Interviewer: The target is an ECF-subfamily RNA polymerase sigma-70 factor from the PVC group: MSSADLTLDPDSQKRLMALMTRHQRQIFAYIFTLVPRRHDAEDLLQETSVVICEKFSGFTPGTDFVAWACQIAYWRIRYSRQKFARSKVVFDQTVLDAVAATAGTMLPEIDARHEALGHCLQKLPNRDRELVLTRYEPGSGVEEAALRSGRSLEAAYKALTRIRKLLFDCVSHQLATGGAP

The starting design is a 66-residue minibinder: DDDDDDDDDFSRFFFKDDDYYAEFYLLIKLFPEEVFKKTIKKGDGEISKALRKIIKNGNFDDIIDF

Modelled complex:
Amino acid sequence: MSSADLTLDPDSQKRLMALMTRHQRQIFAYIFTLVPRRHDAEDLLQETSVVICEKFSGFTPGTDFVAWACQIAYWRIRYSRQKFARSKVVFDQTVLDAVAATAGTMLPEIDARHEALGHCLQKLPNRDRELVLTRYEPGSGVEEAALRSGRSLEAAYKALTRIRKLLFDCVSHQLATGGAP
Amino acid sequence: DDDDDDDDDFSRFFFKDDDYYAEFYLLIKLFPEEVFKKTIKKGDGEISKALRKIIKNGNFDDIIDF
Repeated sequence: MSSADLTLDPDSQKRLMALMTRHQRQIFAYIFTLVPRRHDAEDLLQETSVVICEKFSGFTPGTDFVAWACQIAYWRIRYSRQKFARSKVVFDQTVLDAVAATAGTMLPEIDARHEALGHCLQKLPNRDRELVLTRYEPGSGVEEAALRSGRSLEAAYKALTRIRKLLFDCVSHQLATGGAP
Repeated sequence: DDDDDDDDDFSRFFFKDDDYYAEFYLLIKLFPEEVFKKTIKKGDGEISKALRKIIKNGNFDDIIDF
């Protein structure tokens, strides 16, 4: 295999899959922040992933993969807004650009945020931790989480709102103090 | 078999690993609020006003559909 051949041979495909797996949190966090509706963001991630595959031979190894991938995502999002100008959109173009720029500066902190979230989750009473983790399991929702935690649906909604606020504050505090115990 | 790419297609890498998935989606639910707050703080008056209007009118939970 030629060292100058940057097409998607099997080794490049494996390298791409490793990069996507490693950085999926950052890419999806970026997309979801700009398009904060789950199914739309999932569709955009799939579309973006296809374009990433198509363009991977042009990606320069050793440069910032997340920045490169998020630029592709940004243009997919922007194209979708222009294409469906009469559809209901969350952000106009000026606000979208500002949010995208801010999200981009915060993506390097995603691993630290995930770690902080893990620590904050361990501080919850077991019943609260079980409720929130069940809520976000694949194929699950508030109804399944309520059932498994022994709560009514209404009680589960109220508890989840309280838990998310606690977790948000705990994570924010940990990042502000640099992860100090 | 031996020529499968990691036993999963692209979409499965992002959404179907249970041990990783729940914490990941909880993280994703919390991240936009932090971005929006920072954008409001650093944005010019026009951007901050527009973003506050979007958040205020629909409140944060209405904008973030998860």

Where do they meet?

Designer: The binder's second helix lies across several target helices, meeting a largely hydrophobic surface that includes the target's Phe28, Phe32, Met106, Ile110, Tyr136 and Phe168. Its third helix covers target Phe91, Val95 and Val99. All structures and binding effects here are computed, not measured.

Interviewer: Is binding diminished in the E23Y/L51E/I63V candidate?

Designer: Yes, predicted binding is greatly diminished. Binder Tyr23 adds a hydrogen bond to the target's Gly118 backbone, but Glu51 loses target Val99, and Val63 only grazes target Pro36. Putting a carboxylate against a hydrophobic patch may be costly.

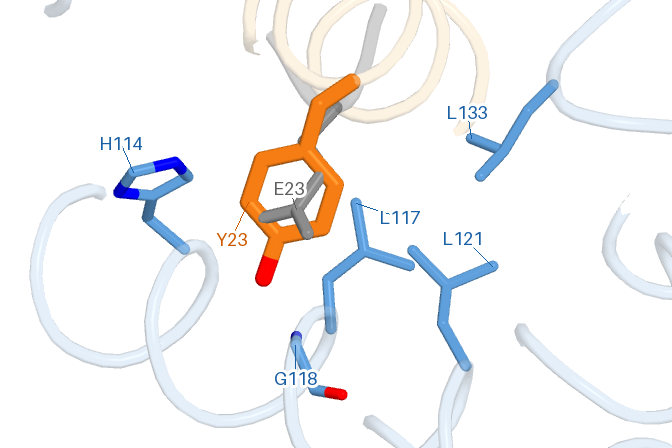
E23Y near target Gly118 and Leu121, with the old side chain gray, the new orange and target residues blue. Throughout, dashed lines are the polar contacts of just the one model drawn; a bond that most other predictions lack is treated as absent in the text.

Interviewer: Which way does F31Q/I54V/F66Y shift affinity?

Designer: Sharply downward, in the prediction. Binder Phe31 nestles among target Ala29, Met106, Leu107, Ile110 and Arg113, a pocket that polar glutamine hardly engages. The binder also loosens its hold at 54 and 66, so the blame may be shared.

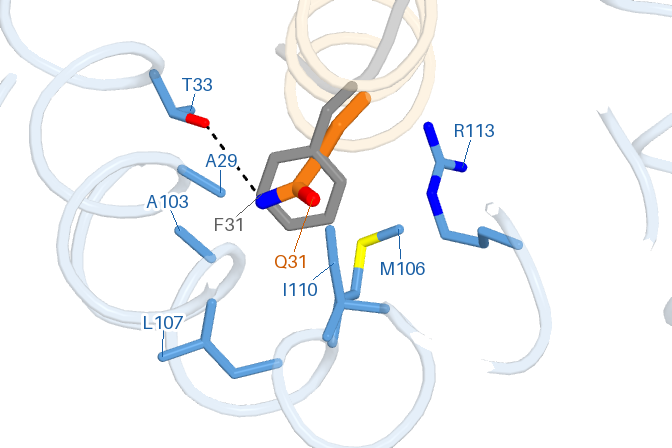
F31Q among target Ala29, Met106, Leu107 and Ile110.

Interviewer: Is F15I/Y25M/D65W harmful or helpful to the complex?

Designer: Neither; it is modelled as roughly neutral. Binder Met25 lacks tyrosine's hydrogen bond to target Glu42, while Trp65 newly reaches target Tyr136, Leu160 and Arg164, perhaps compensating. Binder position 15 stays unengaged.

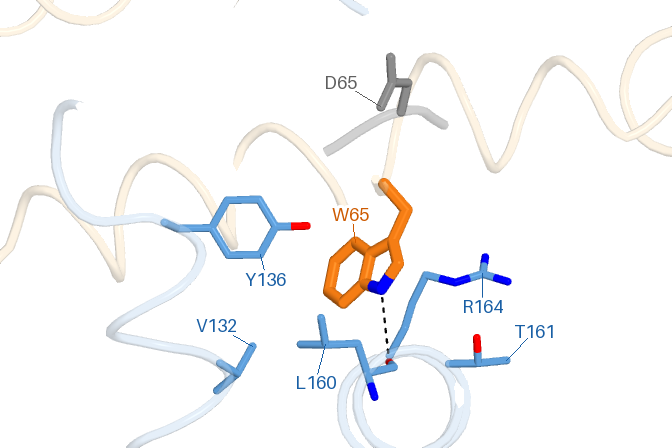
D65W near target Tyr136, Leu160 and Arg164, with the old binder overlaid on the new pose.

Interviewer: Would F14L/L30I/V35T make binding worse or better?

Designer: Much worse, by prediction. Binder Val35 fits among target Thr33, Thr102, Ala103 and Met106; threonine, similarly sized but polar, keeps only Thr102. Binder residues 14 and 30 switch partners and the pose moves, obscuring the cause.

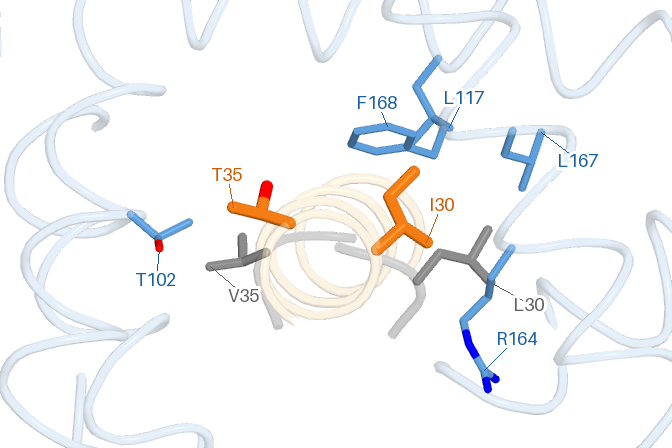
V35T/L30I near target Thr102, Leu167 and Phe168, with the old binder overlaid on the new pose.

Interviewer: How does Y20W/F31I/D61T alter recognition of the target?

Designer: Predicted recognition worsens. Binder Ile31 retains only target Ile110, suggesting that hydrophobicity without the ring's reach is insufficient. Binder Trp20 adds target Arg25, and position 61 remains marginal.

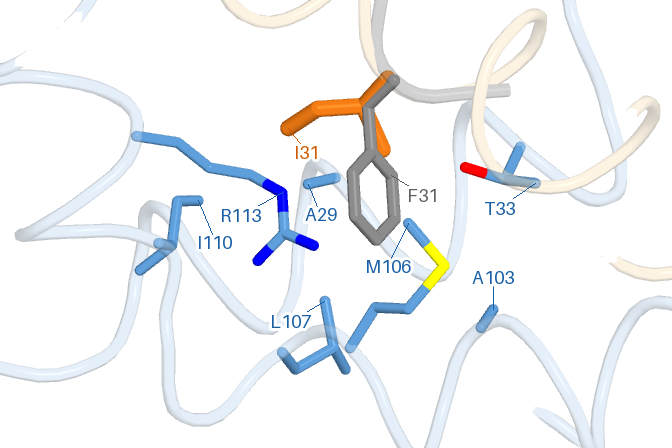
F31I among target Met106, Ile110 and Arg113.

Interviewer: Suppose D18N/V35L/T39S is present. Is this a poorer binder?

Designer: Yes, it is predicted to be far poorer, with no reliable placement to explain why. Originally, binder Asp18 touches target Pro138, while Val35 and Thr39 meet target Thr102, the latter through a hydrogen bond. Leucine might crowd that spot.

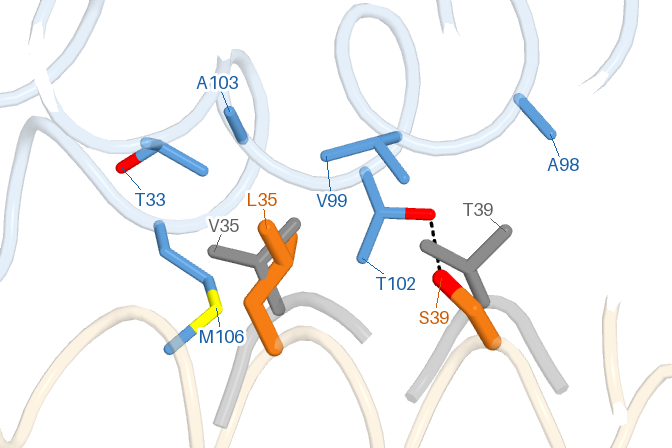
V35L/T39S near target Thr33, Ala98 and Thr102.

Interviewer: Does I28R/E34Q/V35I diminish binding?

Designer: Yes, severely in the prediction, and the new contacts are uncertain. Arginine brings charge where binder Ile28 meets target Phe28, Ala29 and Phe32. Glutamine cannot keep binder Glu34's salt bridge to target Arg113, and isoleucine enlarges position 35. Any could contribute.

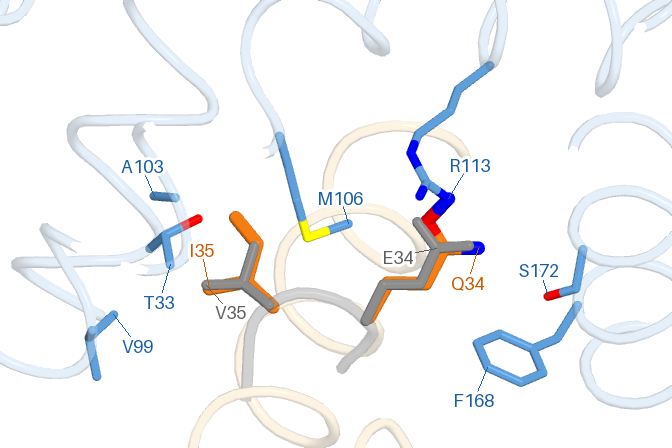
V35I/E34Q near target Met106, Arg113 and Phe168.

Interviewer: Where does E34L/F36N/I63M send affinity?

Designer: Steeply down, as computed, without a trustworthy pose. The replaced residues touch target Arg113, Phe168, Phe91, Val99 and Pro36. Small, polar asparagine plausibly fails to cover Phe91 and Val99 as binder Phe36 does.

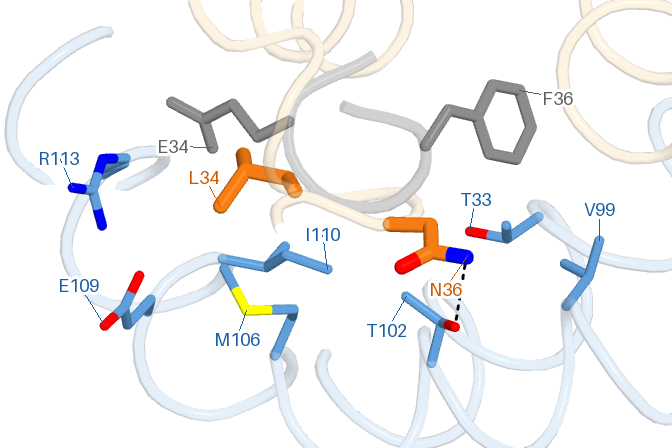
E34L/F36N near target Val99 and Arg113.

Interviewer: Does Y21Q/F24A/F66W harm the complex or help it?

Designer: Neither, according to the prediction. Binder Gln21 lets go of target Glu137 and Pro138, and Ala24 loses target Phe28. Binder Trp66 leaves target Tyr136 for Phe28, Phe32, Arg38 and Pro138, possibly filling the vacated surface.

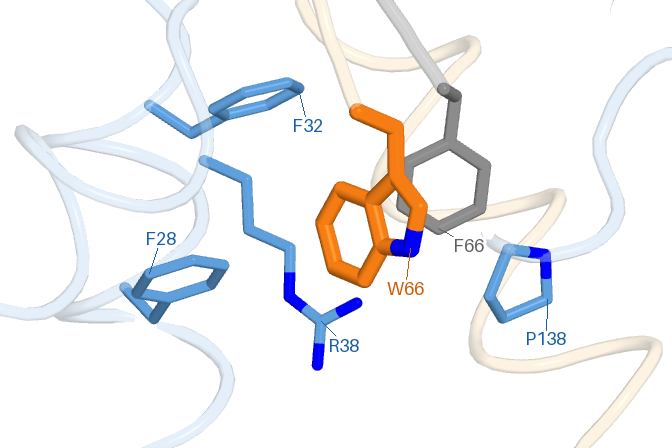
F66W near target Phe28, Phe32, Arg38 and Pro138, with the old binder overlaid on the new pose.

Interviewer: Would binding be better or worse with E23K/Y25H/E33D?

Designer: Far worse, as modelled. Binder His25 loses target Phe28 and the Glu42 hydrogen bond, and Asp33 loses target Phe168, perhaps because both side chains are shorter. Binder Lys23 keeps its neighbours, though the pose shifts.

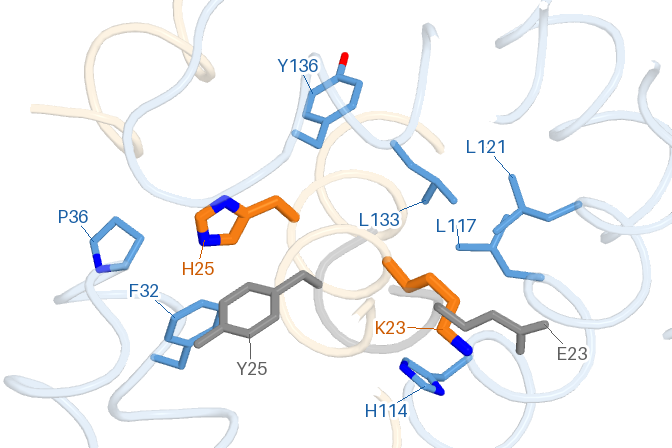
E23K/Y25H near target Phe32, Leu121 and Tyr136.

Interviewer: What does L27F/K29L/F36Y do to recognition?

Designer: Predicted recognition is essentially unchanged. Binder Phe27 adds target Ile110, Leu29 settles against target Tyr136, and Tyr36 keeps its packing while hydrogen-bonding to the target's Thr33 backbone. Binder Phe31 loses target Leu107, which may offset those gains.

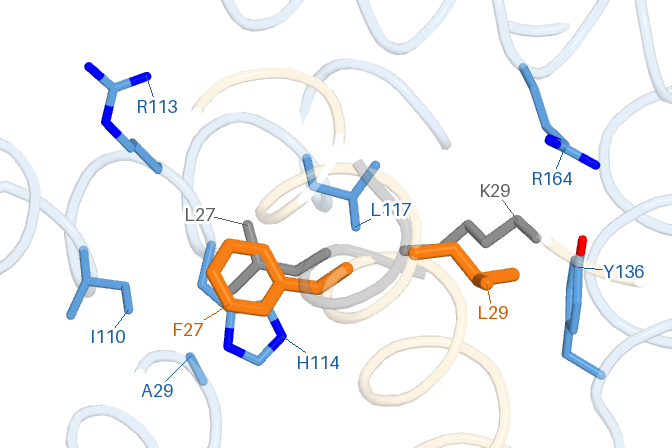
L27F/K29L near target Ile110, His114 and Tyr136.

Interviewer: Given D6E/E33Y/I47L, does the binder become poorer?

Designer: Yes, poorer binding is expected. Binder position 6 stays free, and Tyr33 retains target Phe168. Binder Leu47 trades target Thr94 for Val95, which binder Leu51 loses, hinting that altered branching disturbs neighbouring packing.

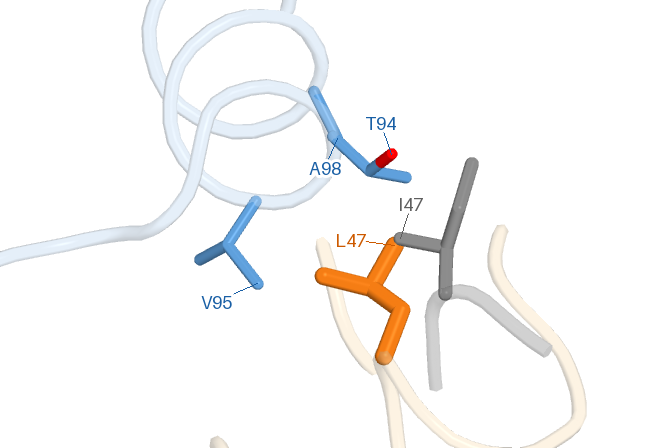
I47L beside target Thr94, Val95 and Ala98.

Interviewer: Is binding weakened by Y21N/F24V/F36H?

Designer: Yes, the prediction is weaker. Binder Asn21 disengages and Val24 loses target Phe28. Binder His36 hydrogen-bonds to the target's Thr33 backbone but gives up Phe91. Lost aromatic packing is a plausible common thread.

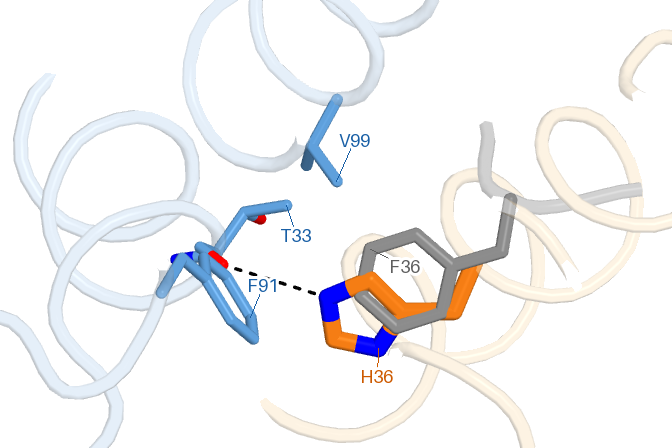
F36H beside target Thr33, Phe91 and Val99.

Interviewer: In which direction does F13L/L27F/F31S move affinity?

Designer: Predicted affinity falls steeply. Binder Leu13 loses target Met17, Phe27 adds target Ile110 and Leu117, and Ser31 merely brushes the pocket phenylalanine fills. That vacancy is my main suspect. The starting design remains the best design so far.

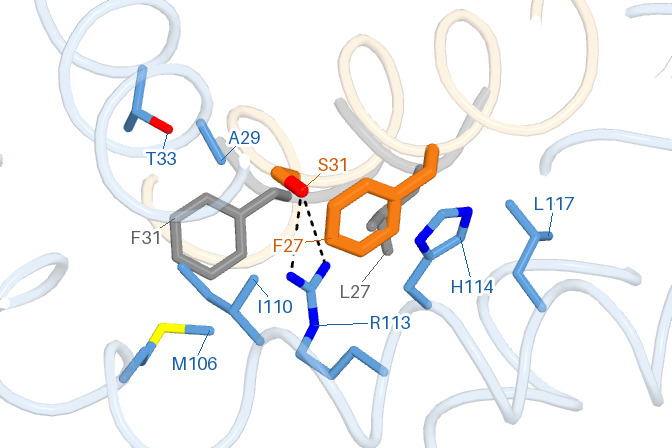
L27F/F31S near target Ile110, Arg113 and Leu117.

Interviewer: Is F14Y/Y20E/F24Y helpful or harmful?

Designer: Helpful in the prediction, making this the best design so far, and all three mutations carry forward. Binder Tyr24 keeps a ring against target Arg25 and Phe28, while positions 14 and 20 release target Met20, Gln24 and His114. Elsewhere, binder Leu27 gains target Leu117 and binder Phe60 gains target Arg164. The contacts don't clearly explain the improvement.

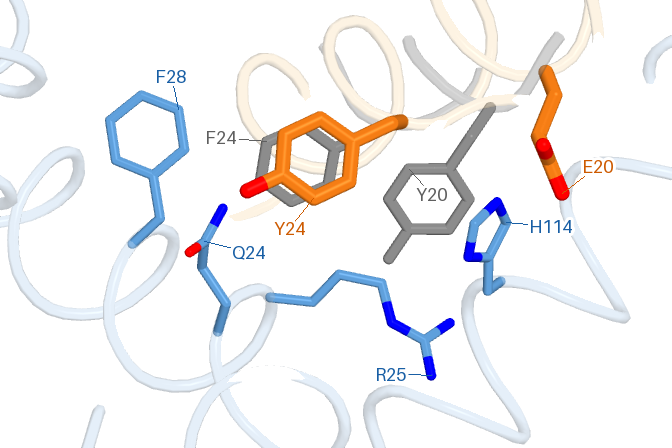
F24Y/Y20E near target Arg25, Phe28 and His114.

Interviewer: Would adding L27W/F31W/T39W make binding worse or better?

Designer: Much worse, as computed. Binder Trp27 trades target Arg25 and Arg113 for Ala29 and Ile110. Binder Trp31 gains hydrogen bonds but loses target Leu107, and Trp39 forfeits the hydrogen bond to target Thr102. Together, the rings may be too bulky.

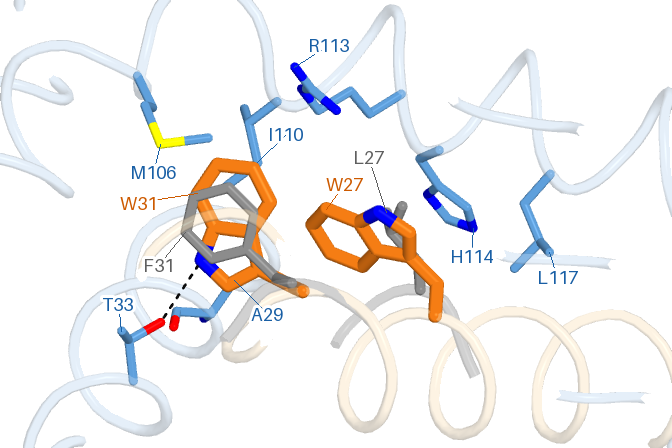
F31W/L27W near target Ala29, Thr33 and Ile110.

Interviewer: How does recognition change with F10I/E23R/E34A?

Designer: Predicted recognition improves, and this becomes the best design so far. Binder position 10 stays free, Arg23 keeps target Leu121, and Ala34 keeps target Phe168 without the Arg113 salt bridge. Binder Tyr25 and Leu30 gain packing while Ala22 and Leu26 lose some, leaving the cause unclear.

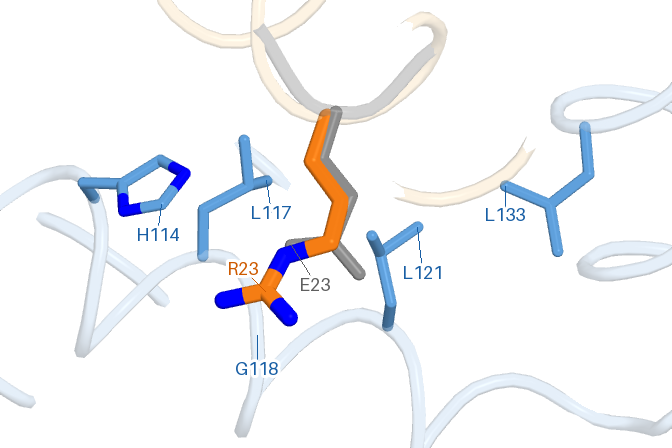
E23R near target His114, Gly118 and Leu121.

Interviewer: Suppose D4F/D8S/S11Y is added. Is the binder poorer?

Designer: Yes, it is predicted to be poorer. None of the original residues holds the target steadily; binder Phe4 stays free, Ser8 skims target Glu42, and Tyr11 skims target Gln24 and Leu45. The cost may be indirect, since binder Tyr25 and Lys29 lose target Tyr136.

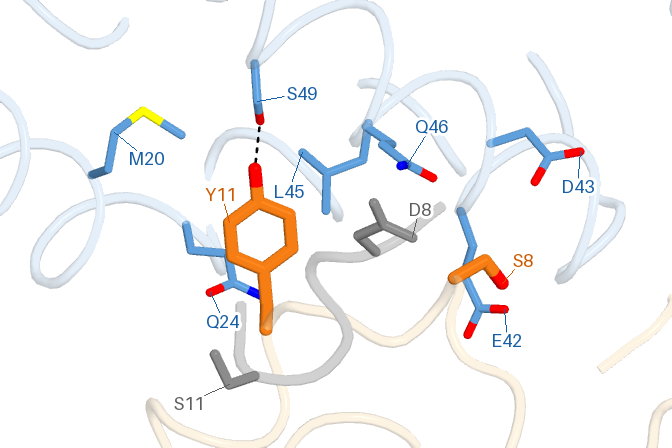
S11Y/D8S near target Gln24, Glu42 and Leu45, with the old binder overlaid on the new pose.

Interviewer: Which design is best overall?

Designer: The one combining F14Y/Y20E/F24Y with F10I/E23R/E34A. It is predicted to bind far better than the start, with a confidently modelled interface: DDDDDDDDDISRFYFKDDDEYARYYLLIKLFPEAVFKKTIKKGDGEISKALRKIIKNGNFDDIIDF

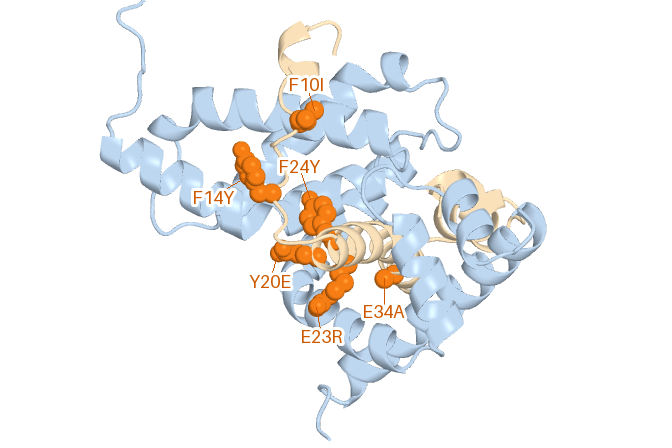
The final complex, target pale blue and binder pale orange, with mutated side chains as orange spheres.

Interviewer: What does this target want from a binder?

Designer: The predictions favor a closely fitted hydrophobic face on the binder's second helix, although grouped mutations make each preference an inference. Keep Phe31 for the pocket around target Met106 and Ile110, and compact Val35 and hydrogen-bonding Thr39 beside target Thr102. Position 36 suits phenylalanine or tyrosine, and 27 leucine or phenylalanine. Keep binder Leu26, Ile28, Ile47, Leu51 and Ile54 nonpolar, with Tyr24 and Tyr25 against target Phe28.

The binder's edges look more forgiving: the favored design carries Glu20, Arg23 and Ala34, and does without the salt bridge to target Arg113. The predictions discourage charge at binder positions 28 and 51, small polar replacements for its core rings, and crowding the helix with several tryptophans.